Reshaping a nanobody against ClpS

The target is ClpS, the ATP-dependent Clp protease adapter protein, from Spirochaetales: MEKQNGNEVRETGNGVEAVVDSYNEIMEPRDCTVFLLNDDFTTKEFVVEVLTAIFHKGTEEATVLMETVHMQGKAAVGVYARDIAVTLAALTVKTARENGFPLRCELEEL

The starting binder is a 112-residue nanobody: EVQLVESGGGLVQAGGSLRLSCVASGITIKNDIMAWYRQPPGNERDWVATIFRTVTVDADSVKGRFTVSRDNAKNTLYLQMNSLEPEDTATYYCWDGAAEIWGQGTLVTVSS

Predicted complex (target, then binder):
């Protein structure tokens, strides 16, 4: 008997249970970096407010990031799971527009 | 202990409506970034809607159909879902960004 059809062995027992647990972990989103982008109209004070209120940066770190945005055109704010990064970026943009600012975010996958 | 508990999921026909609730205990949510996410069977978790203070923002896939809101007196986050479609079938999760915690989820099944 040497018909080898590659599927005579069924996965049962412990191996099957491990696959079920791994399935949930495999569905987690990939990490993304959130960037804030410079523009000519968003005030430095508003950028610091976004960094502290939305991204939970301390005041000193927020000021450094704000200066980086201004001087270098953009700054990496943090790394988050993709769906959380989308949340924080969308909230930032919506908050900016409600305050009359054109502030933008970029997301880059790692 | 700190936890978020979702409820209100169930079976609904396409075109129907449901309101999901997320009750927080052990924390006060009124100043927190709060969001709803969903995970369709066999697929990645997707963002649905976020609220922070008075600002709300929705994913394009649900814009105009879903509304996130919060009742601070009841320490509860809501998701009103209207015009439901089979593609909205998923487990819906509540998330608190300040505490960095998730609820256990509530299943919504939309039948044709």
């Amino acid at each position: 008997m040497e018909k080898q059809n590659g599927n005579e062995v069924r996965e049962t027992g412990n191996g099957v249970e491990a696959v079920v647990d791994s399935y949930n972990e495999i569905m987690e989103p990939r990490d993304c970096t959130v960037f804030l982008l410079n523009d000519d109209f968003t005030t430095k004070e508003f950028v610091v407010e976004v960094l502290t209120a939305i991204f939970h940066k301390g005041t000193e770190e927020a000021t450094v990031l704000m200066e980086t945005v201004h001087m270098q055109g953009k700054a990496a704010v943090g790394v988050y799971a993709r769906d959380i990064a989308v949340t924080l970026a969308a909230l930032t943009v919506k908050t900016a527009r409600e305050n009359g600012f054109p502030l933008r975010c970029e997301l880059e996958e790692l | 202990e700190v936890q978020l508990v979702e409820s209100g999921g169930g079976l609904v026909q396409a075109g129907g409506s449901l309101r999901l609730s997320c009750v927080a205990s052990g924390i006060t949510i009124k100043n927190d970034i709060m969001a709803w996410y969903r995970q369709p069977p066999g697929n990645e978790r997707d963002w649905v809607a976020t609220i922070f203070r008075t600002v709300t923002v929705d994913a394009d896939s649900v814009k105009g159909r879903f509304t996130v809101s919060r009742d601070n007196a009841k320490n509860t986050l809501y998701l009103q879902m209207n015009s439901l479609e089979p593609e909205d079938t998923a487990t819906y999760y509540c998330w608190d960004g300040a505490a960095e915690i998730w609820g256990q989820g509530t299943l919504v099944t939309v039948s044709s």

The site is mostly helical. One target stretch supplies Glu49, Ala53 and Ile54, with His56 in the adjoining loop, and another runs from Arg82 to Glu98. The nanobody meets this surface with its three CDR loops and with framework residues Tyr37, Arg45 and Trp47.

Nothing here has been measured at the bench: all structures and binding effects are computed. Numbering is sequential along each chain, and residues belong to the binder unless marked as the target's. Each variant is made from, and compared with, the parent sequence, meaning the best design so far.

1. Q: What is the effect of Val55Ile on affinity? A: None is discernible in the prediction. In CDR2, Val55 lies against target Leu91, Lys94 and Glu98. Isoleucine keeps the latter two and trades Leu91 for target Thr95. One branched hydrophobic side chain seems to serve as well as the other, and the parent keeps valine.

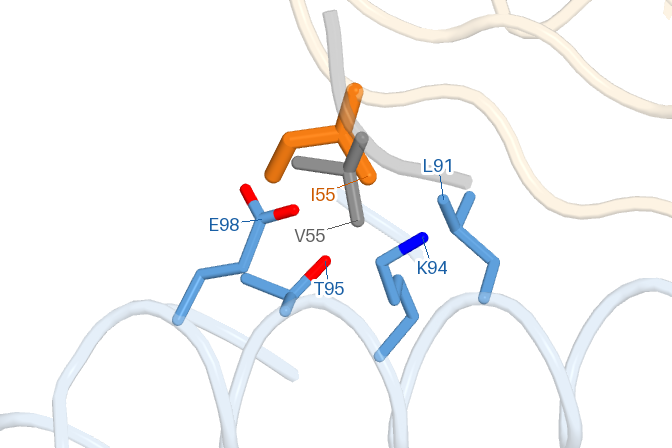
Val55Ile beside target Leu91, Lys94, Thr95 and Glu98, with the old side chain in gray, the new one in orange and target residues in blue. In every panel, a dashed line is a polar contact in that particular model; the text counts only contacts that most of the models share.

2. Q: Is Arg53His a good idea or a bad idea for binding? A: Neither, really, as predicted binding holds steady. Arg53 in CDR2 forms a salt bridge with target Glu49, while histidine finds no lasting partner. Val57 also loses target Leu91. The bridge appears to contribute little, but with nothing gained, arginine stays.

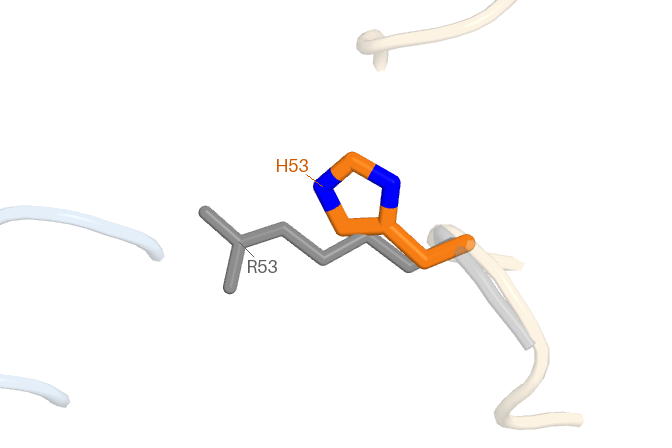
Arg53His, with the old binder overlaid on the new pose and no target residue near enough to draw.

3. Q: What does Gly97Val do to the strength of the complex? A: It is predicted to weaken it. Gly97 in CDR3 only grazes target His56. Valine reaches target Leu88, but Trp47 loses its hydrogen bond to target Thr87 and Val57 comes off target Leu91. A side chain that branches close to the backbone may fit awkwardly here. Glycine remains.

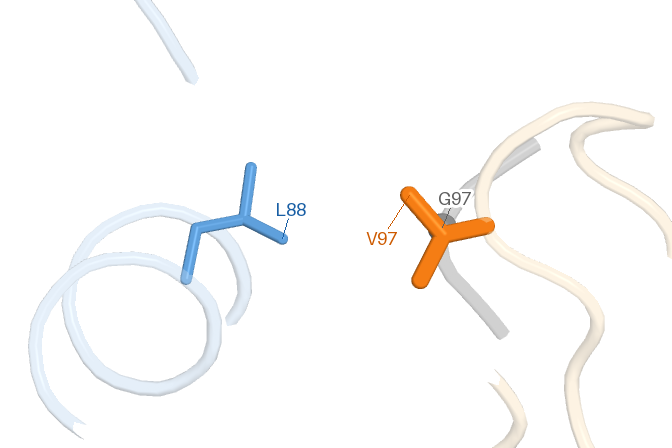
Gly97Val beside target Leu88.

4. Q: Does Ile33Thr sacrifice binding strength? A: Yes, according to the model. Ile33 in CDR1 rests against target Ile54 and Leu91. Threonine replaces that packing with hydrogen bonds to target Ile54's backbone and to His56. Tyr37, Trp95 and Ala98 gain contacts, while Trp47 loses much of its grip. Polar bonds are apparently poor compensation on this greasy patch, so isoleucine stays.

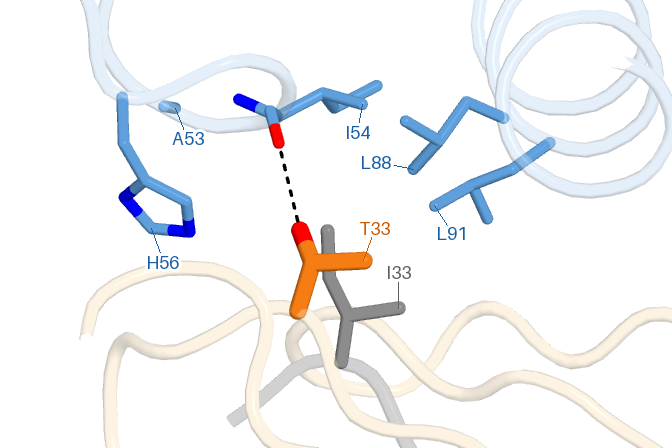
Ile33Thr among target Ala53, Ile54, His56, Leu88 and Leu91.

5. Q: Does the Val57Arg variant hold onto the target as well as before? A: No, it is predicted to hold on far less well. Val57 in CDR2 nestles against target Ala90, Leu91 and Lys94. Arginine loses Leu91, the binder settles differently, and Trp47 parts from target Val86 and Thr87, despite new contacts for Trp95 and Trp102. A long cation beside a lysine is probably a poor replacement for compact packing, and it is dropped.

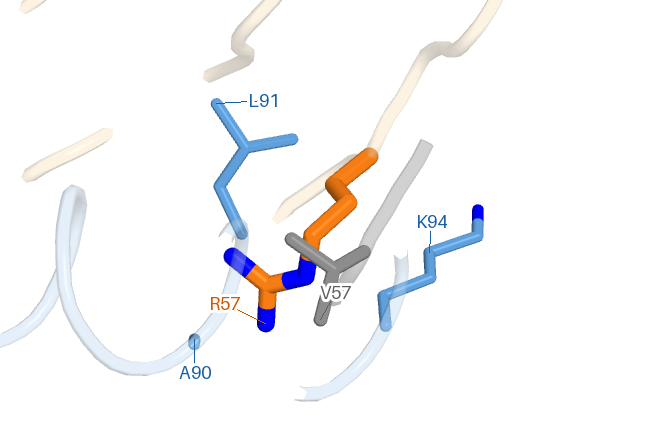
Val57Arg beside target Ala90, Leu91 and Lys94.

6. Q: Would Thr56Glu make binding weaker or stronger? A: Stronger, the model suggests. This CDR2 position hydrogen-bonds to target Lys94 through its backbone both before and after, so its own contacts do not explain the gain. Elsewhere, Thr50 picks up target Leu91 and framework Trp102 picks up target Ile84, while Trp47 loses its hydrogen bond to target Thr87. The variant becomes the parent sequence.

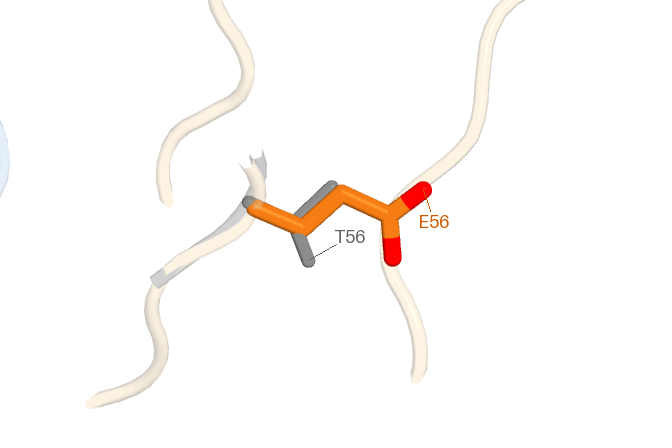
Thr56Glu, with the old binder overlaid on the new pose and no target residue within drawing range.

7. Q: How does Ala98Lys affect affinity? A: Predicted affinity increases. Ala98 in CDR3 has no regular partner, and lysine merely brushes target His56. Tyr37 even gives up its hydrogen bond to the backbone of target Asp83. The contacts leave this improvement unexplained, but Lys98 is carried forward.

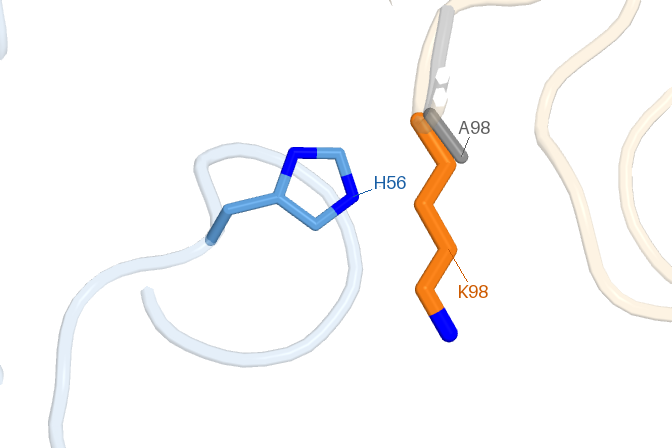
Ala98Lys near target His56.

8. Q: Is Met34Val/Phe52Trp/Gly97Ser/Glu100Asn a good idea or a bad one? A: A good one, with predicted affinity rising. In CDR2, tryptophan offers a larger ring to the patch phenylalanine covered, target Ala53, Ile54 and Leu91. Ser97 in CDR3 turns glycine's glancing contact with target His56 into a hydrogen bond, and Val57 gains target Leu91. Positions 34 (CDR1) and 100 (CDR3) engage the target neither before nor after. No single substitution can be credited, and all four enter the parent sequence.

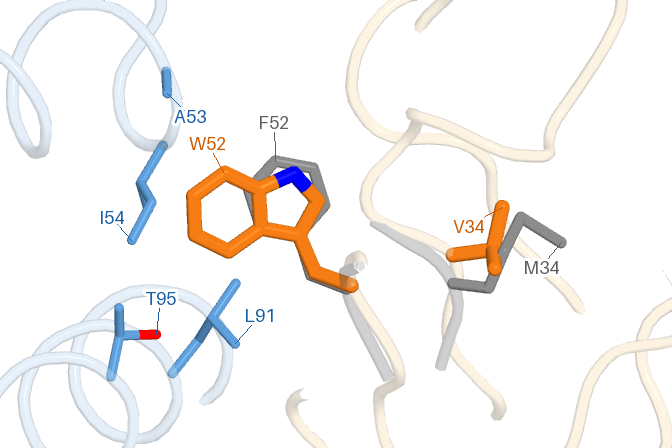
Phe52Trp and Met34Val, with target Ala53, Ile54, Leu91 and Thr95.

9. Q: What does Ala35Tyr do to the complex? A: It weakens it greatly in the model. Ala35 in CDR1 just reaches target Thr87. Tyrosine presses against target Ile84 and Thr87, and the binder moves. Tyr37 swaps its hydrogen bond from target Thr87 to Asp83, Arg45 loses its salt bridge to that aspartate, and Trp47 leaves target Val86. The ring is probably too big for the space, so alanine stays.

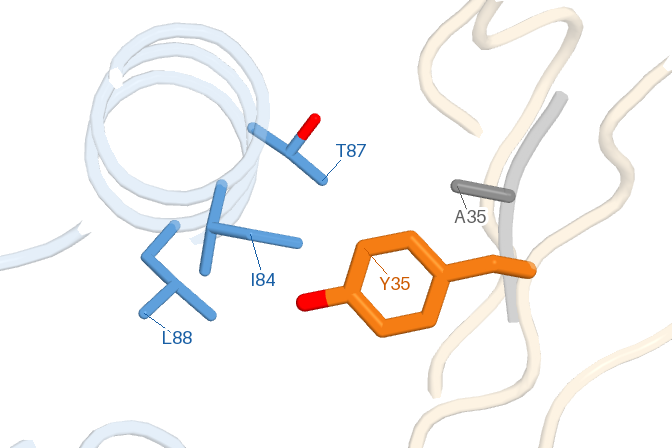
Ala35Tyr against target Ile84, Thr87 and Leu88.

10. Q: Does Lys98Thr sacrifice binding strength? A: No, predicted strength is preserved. Threonine skims target His56 from CDR3 just as lysine does, which suggests that the earlier gain at this position does not depend on a positive charge. The parent keeps Lys98.

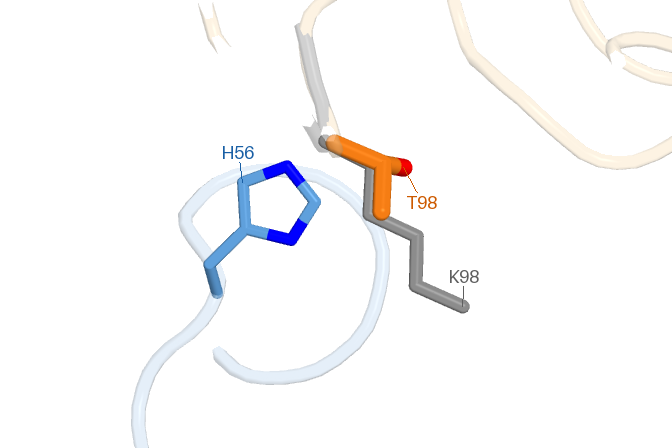
Lys98Thr near target His56, with the old binder overlaid on the new pose.

11. Q: Does the Thr54Ser variant still hold on as well? A: Yes, just as well in the prediction. Neither residue at this CDR2 position makes lasting contact with the target, so removing a methyl group presumably costs nothing at the interface. Threonine is retained.

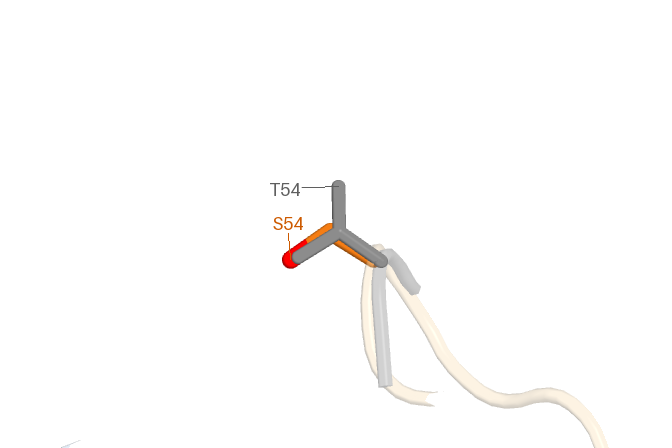
Thr54Ser, with no target residue close enough to show.

12. Q: Would the Thr50Ser variant bind more weakly than the parent sequence, or more strongly? A: More weakly, the model predicts. Thr50 in CDR2 sits against target Thr87, whereas serine makes only faint contact with target Thr87 and Leu91. This methyl group seems to supply useful nonpolar packing, and the substitution is not kept.

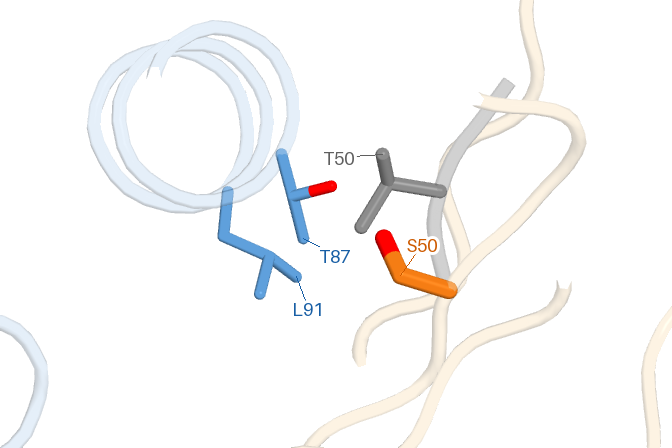
Thr50Ser beside target Thr87 and Leu91.

13. Q: What is the effect of Ser97Gln on affinity? A: The model shows no clear change. Glutamine preserves the hydrogen bond from CDR3 to target His56 and adds one to the backbone of target Ile54. A longer polar side chain seems acceptable, but the extra bond brings no evident benefit, and serine stays.

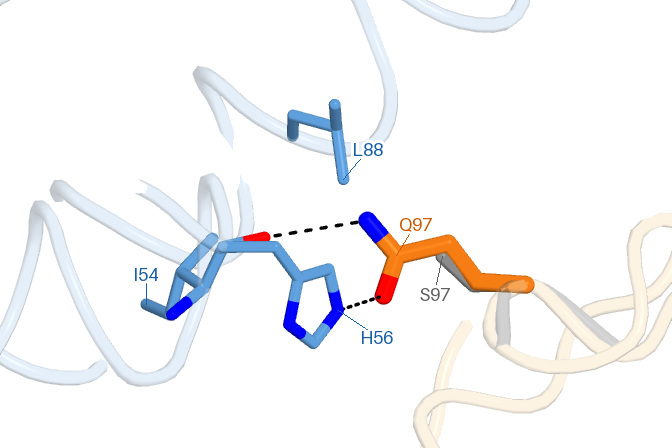
Ser97Gln with target Ile54, His56 and Leu88, the old binder overlaid on the new pose.

14. Q: Is Glu56Ile good or bad for binding? A: Neither, as computed binding stays about level. The backbone hydrogen bond from CDR2 to target Lys94 fades to a light touch. Since a hydrophobic residue does as well as glutamate, neither that bond nor the negative charge looks essential. The parent keeps Glu56.

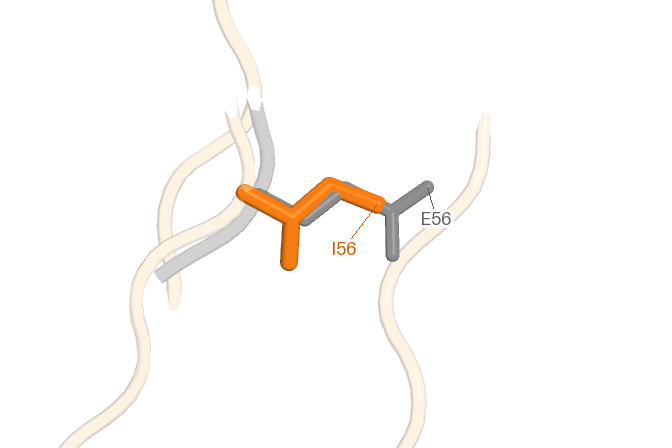
Glu56Ile, with the old binder overlaid on the new pose and no target residue near enough to appear.

15. Q: What does Thr50Asn do to the strength of the complex? A: It lowers the predicted strength. Asparagine lies against target Thr87 as threonine does, so the contacts alone do not account for the drop. As with serine, a more polar side chain may suit this CDR2 position poorly. Threonine stays.

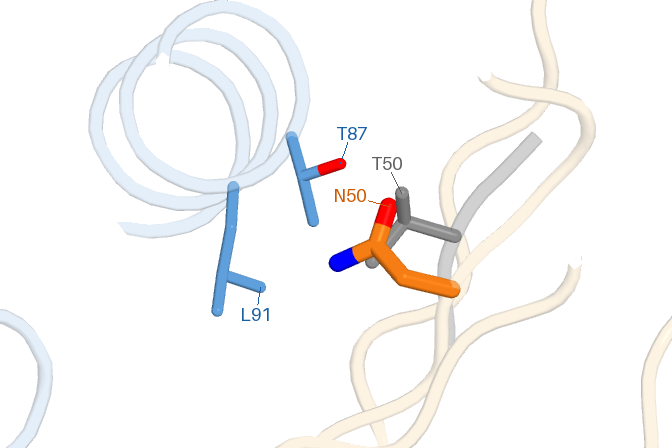
Thr50Asn beside target Thr87 and Leu91.

16. Q: Does Ile33Arg/Glu56Ser/Val57Thr/Ser97Ile sacrifice binding strength? A: Yes, heavily, in the prediction. The model cannot place this binder reliably, so its new contacts are unknown. The substitutions span all three CDRs, putting charged or polar groups where Ile33 and Val57 meet target Leu91 and removing the hydroxyl that bonds to target His56. Any of these could hurt, but the blame cannot be divided, and the set is discarded.

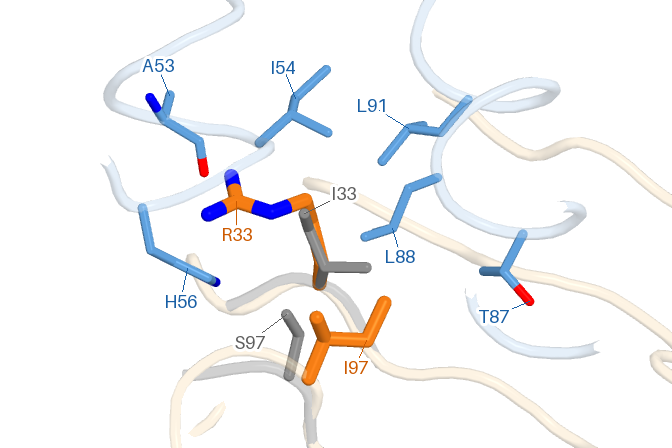
Ile33Arg and Ser97Ile overlaid on the parent's pose, with target Ala53, Ile54, His56, Thr87, Leu88 and Leu91.

17. Q: Does the Thr50Leu variant hold on as well as its parent? A: Yes, about equally well in the model. Leucine contacts target Leu91 as well as Thr87, and framework Asp46 gains a salt bridge to target Arg82. Further along CDR2, Val55, Glu56 and Val57 lose contacts with target Glu98, Lys94 and Ala90, respectively. Nonpolar bulk seems tolerated, with gains and losses perhaps cancelling. Thr50 remains.

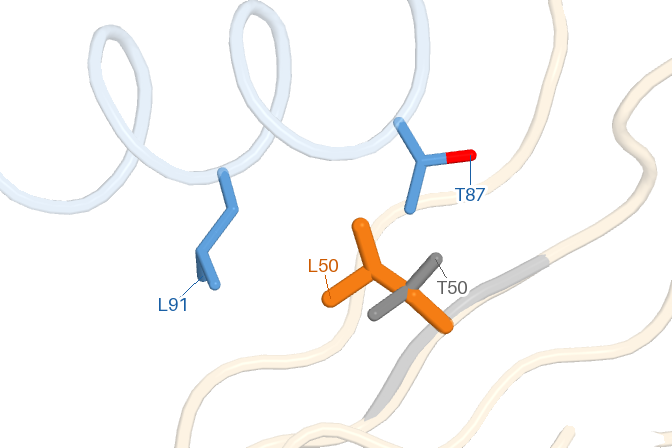
Thr50Leu beside target Thr87 and Leu91, with the old binder overlaid on the new pose.

18. Q: Would Ser97Thr give weaker or stronger binding? A: Much weaker, by prediction. Threonine still has a hydroxyl, yet it loses the hydrogen bond to target His56 and only grazes target Thr87. Trp102 leaves target Ile84, although Tyr37 regains its bond to the backbone of target Asp83. Together with the valine result, this suggests that branching next to the backbone is unwelcome at this CDR3 position. Serine stays.

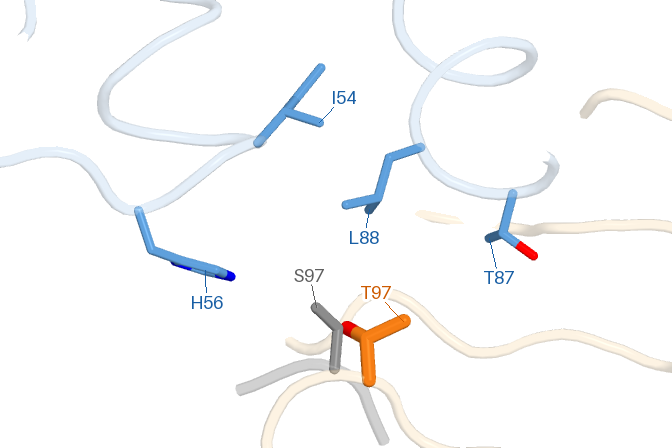
Ser97Thr among target Ile54, His56, Thr87 and Leu88.

19. Q: How does Val57Pro affect affinity? A: Predicted affinity falls sharply. Proline keeps target Lys94 but loses Ala90 and Leu91. Its CDR2 neighbours suffer too: Val55 loses target Glu98, and Glu56 its backbone bond to target Lys94. Like arginine, proline seems unable to reproduce valine's fit, and its ring may also distort the backbone. Valine is retained.

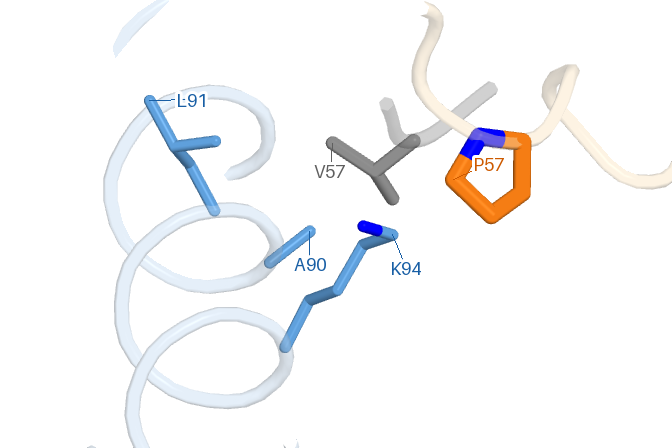
Val57Pro beside target Ala90, Leu91 and Lys94.

The best design overall comes from variant 8 and carries Met34Val/Phe52Trp/Thr56Glu/Gly97Ser/Ala98Lys/Glu100Asn. It is predicted to bind far better than the starting nanobody, with a confidently modelled interface.

Its sequence is: EVQLVESGGGLVQAGGSLRLSCVASGITIKNDIVAWYRQPPGNERDWVATIWRTVEVDADSVKGRFTVSRDNAKNTLYLQMNSLEPEDTATYYCWDSKANIWGQGTLVTVSS

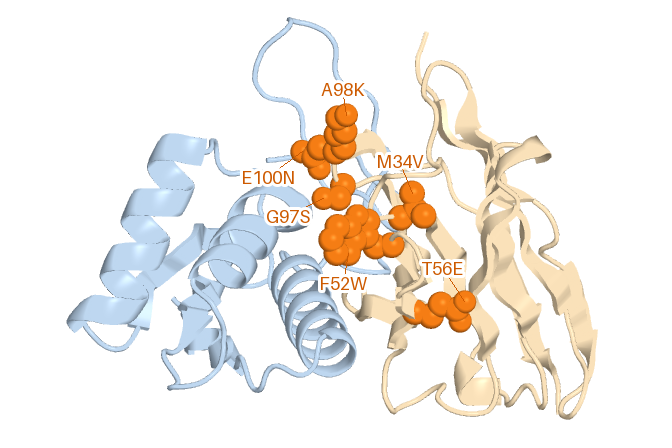
The whole final complex, with the target in pale blue, the binder in pale orange and side chains that differ from the start as orange spheres.

So what does ClpS want from a binder? The predictions favor hydrophobic cover around target Leu91: isoleucine at 33 and an aromatic ring at 52, both also reaching target Ile54, valine or isoleucine at 55, and compact valine at 57. Facing target Thr87, they favor some nonpolar surface at 50, from threonine or leucine, and little bulk at 35. At 97 they favor serine or glutamine, which can hydrogen-bond to target His56.

Tyr37, Arg45 and Trp47 hold the target stretch from Asp83 to Ala90, while Trp95 and Trp102 cover target Ile84. None is substituted here, but several weaker variants disturb their contacts. Positions 53, 54, 56 and 98 look more forgiving, although 56 and 98 both improve on their starting residues for unclear reasons.

The predictions argue against threonine at 33, tyrosine at 35, serine or asparagine at 50, arginine or proline at 57, and valine or threonine at 97. Above all, they favor preserving the existing hydrophobic fit over adding a contact that unsettles it.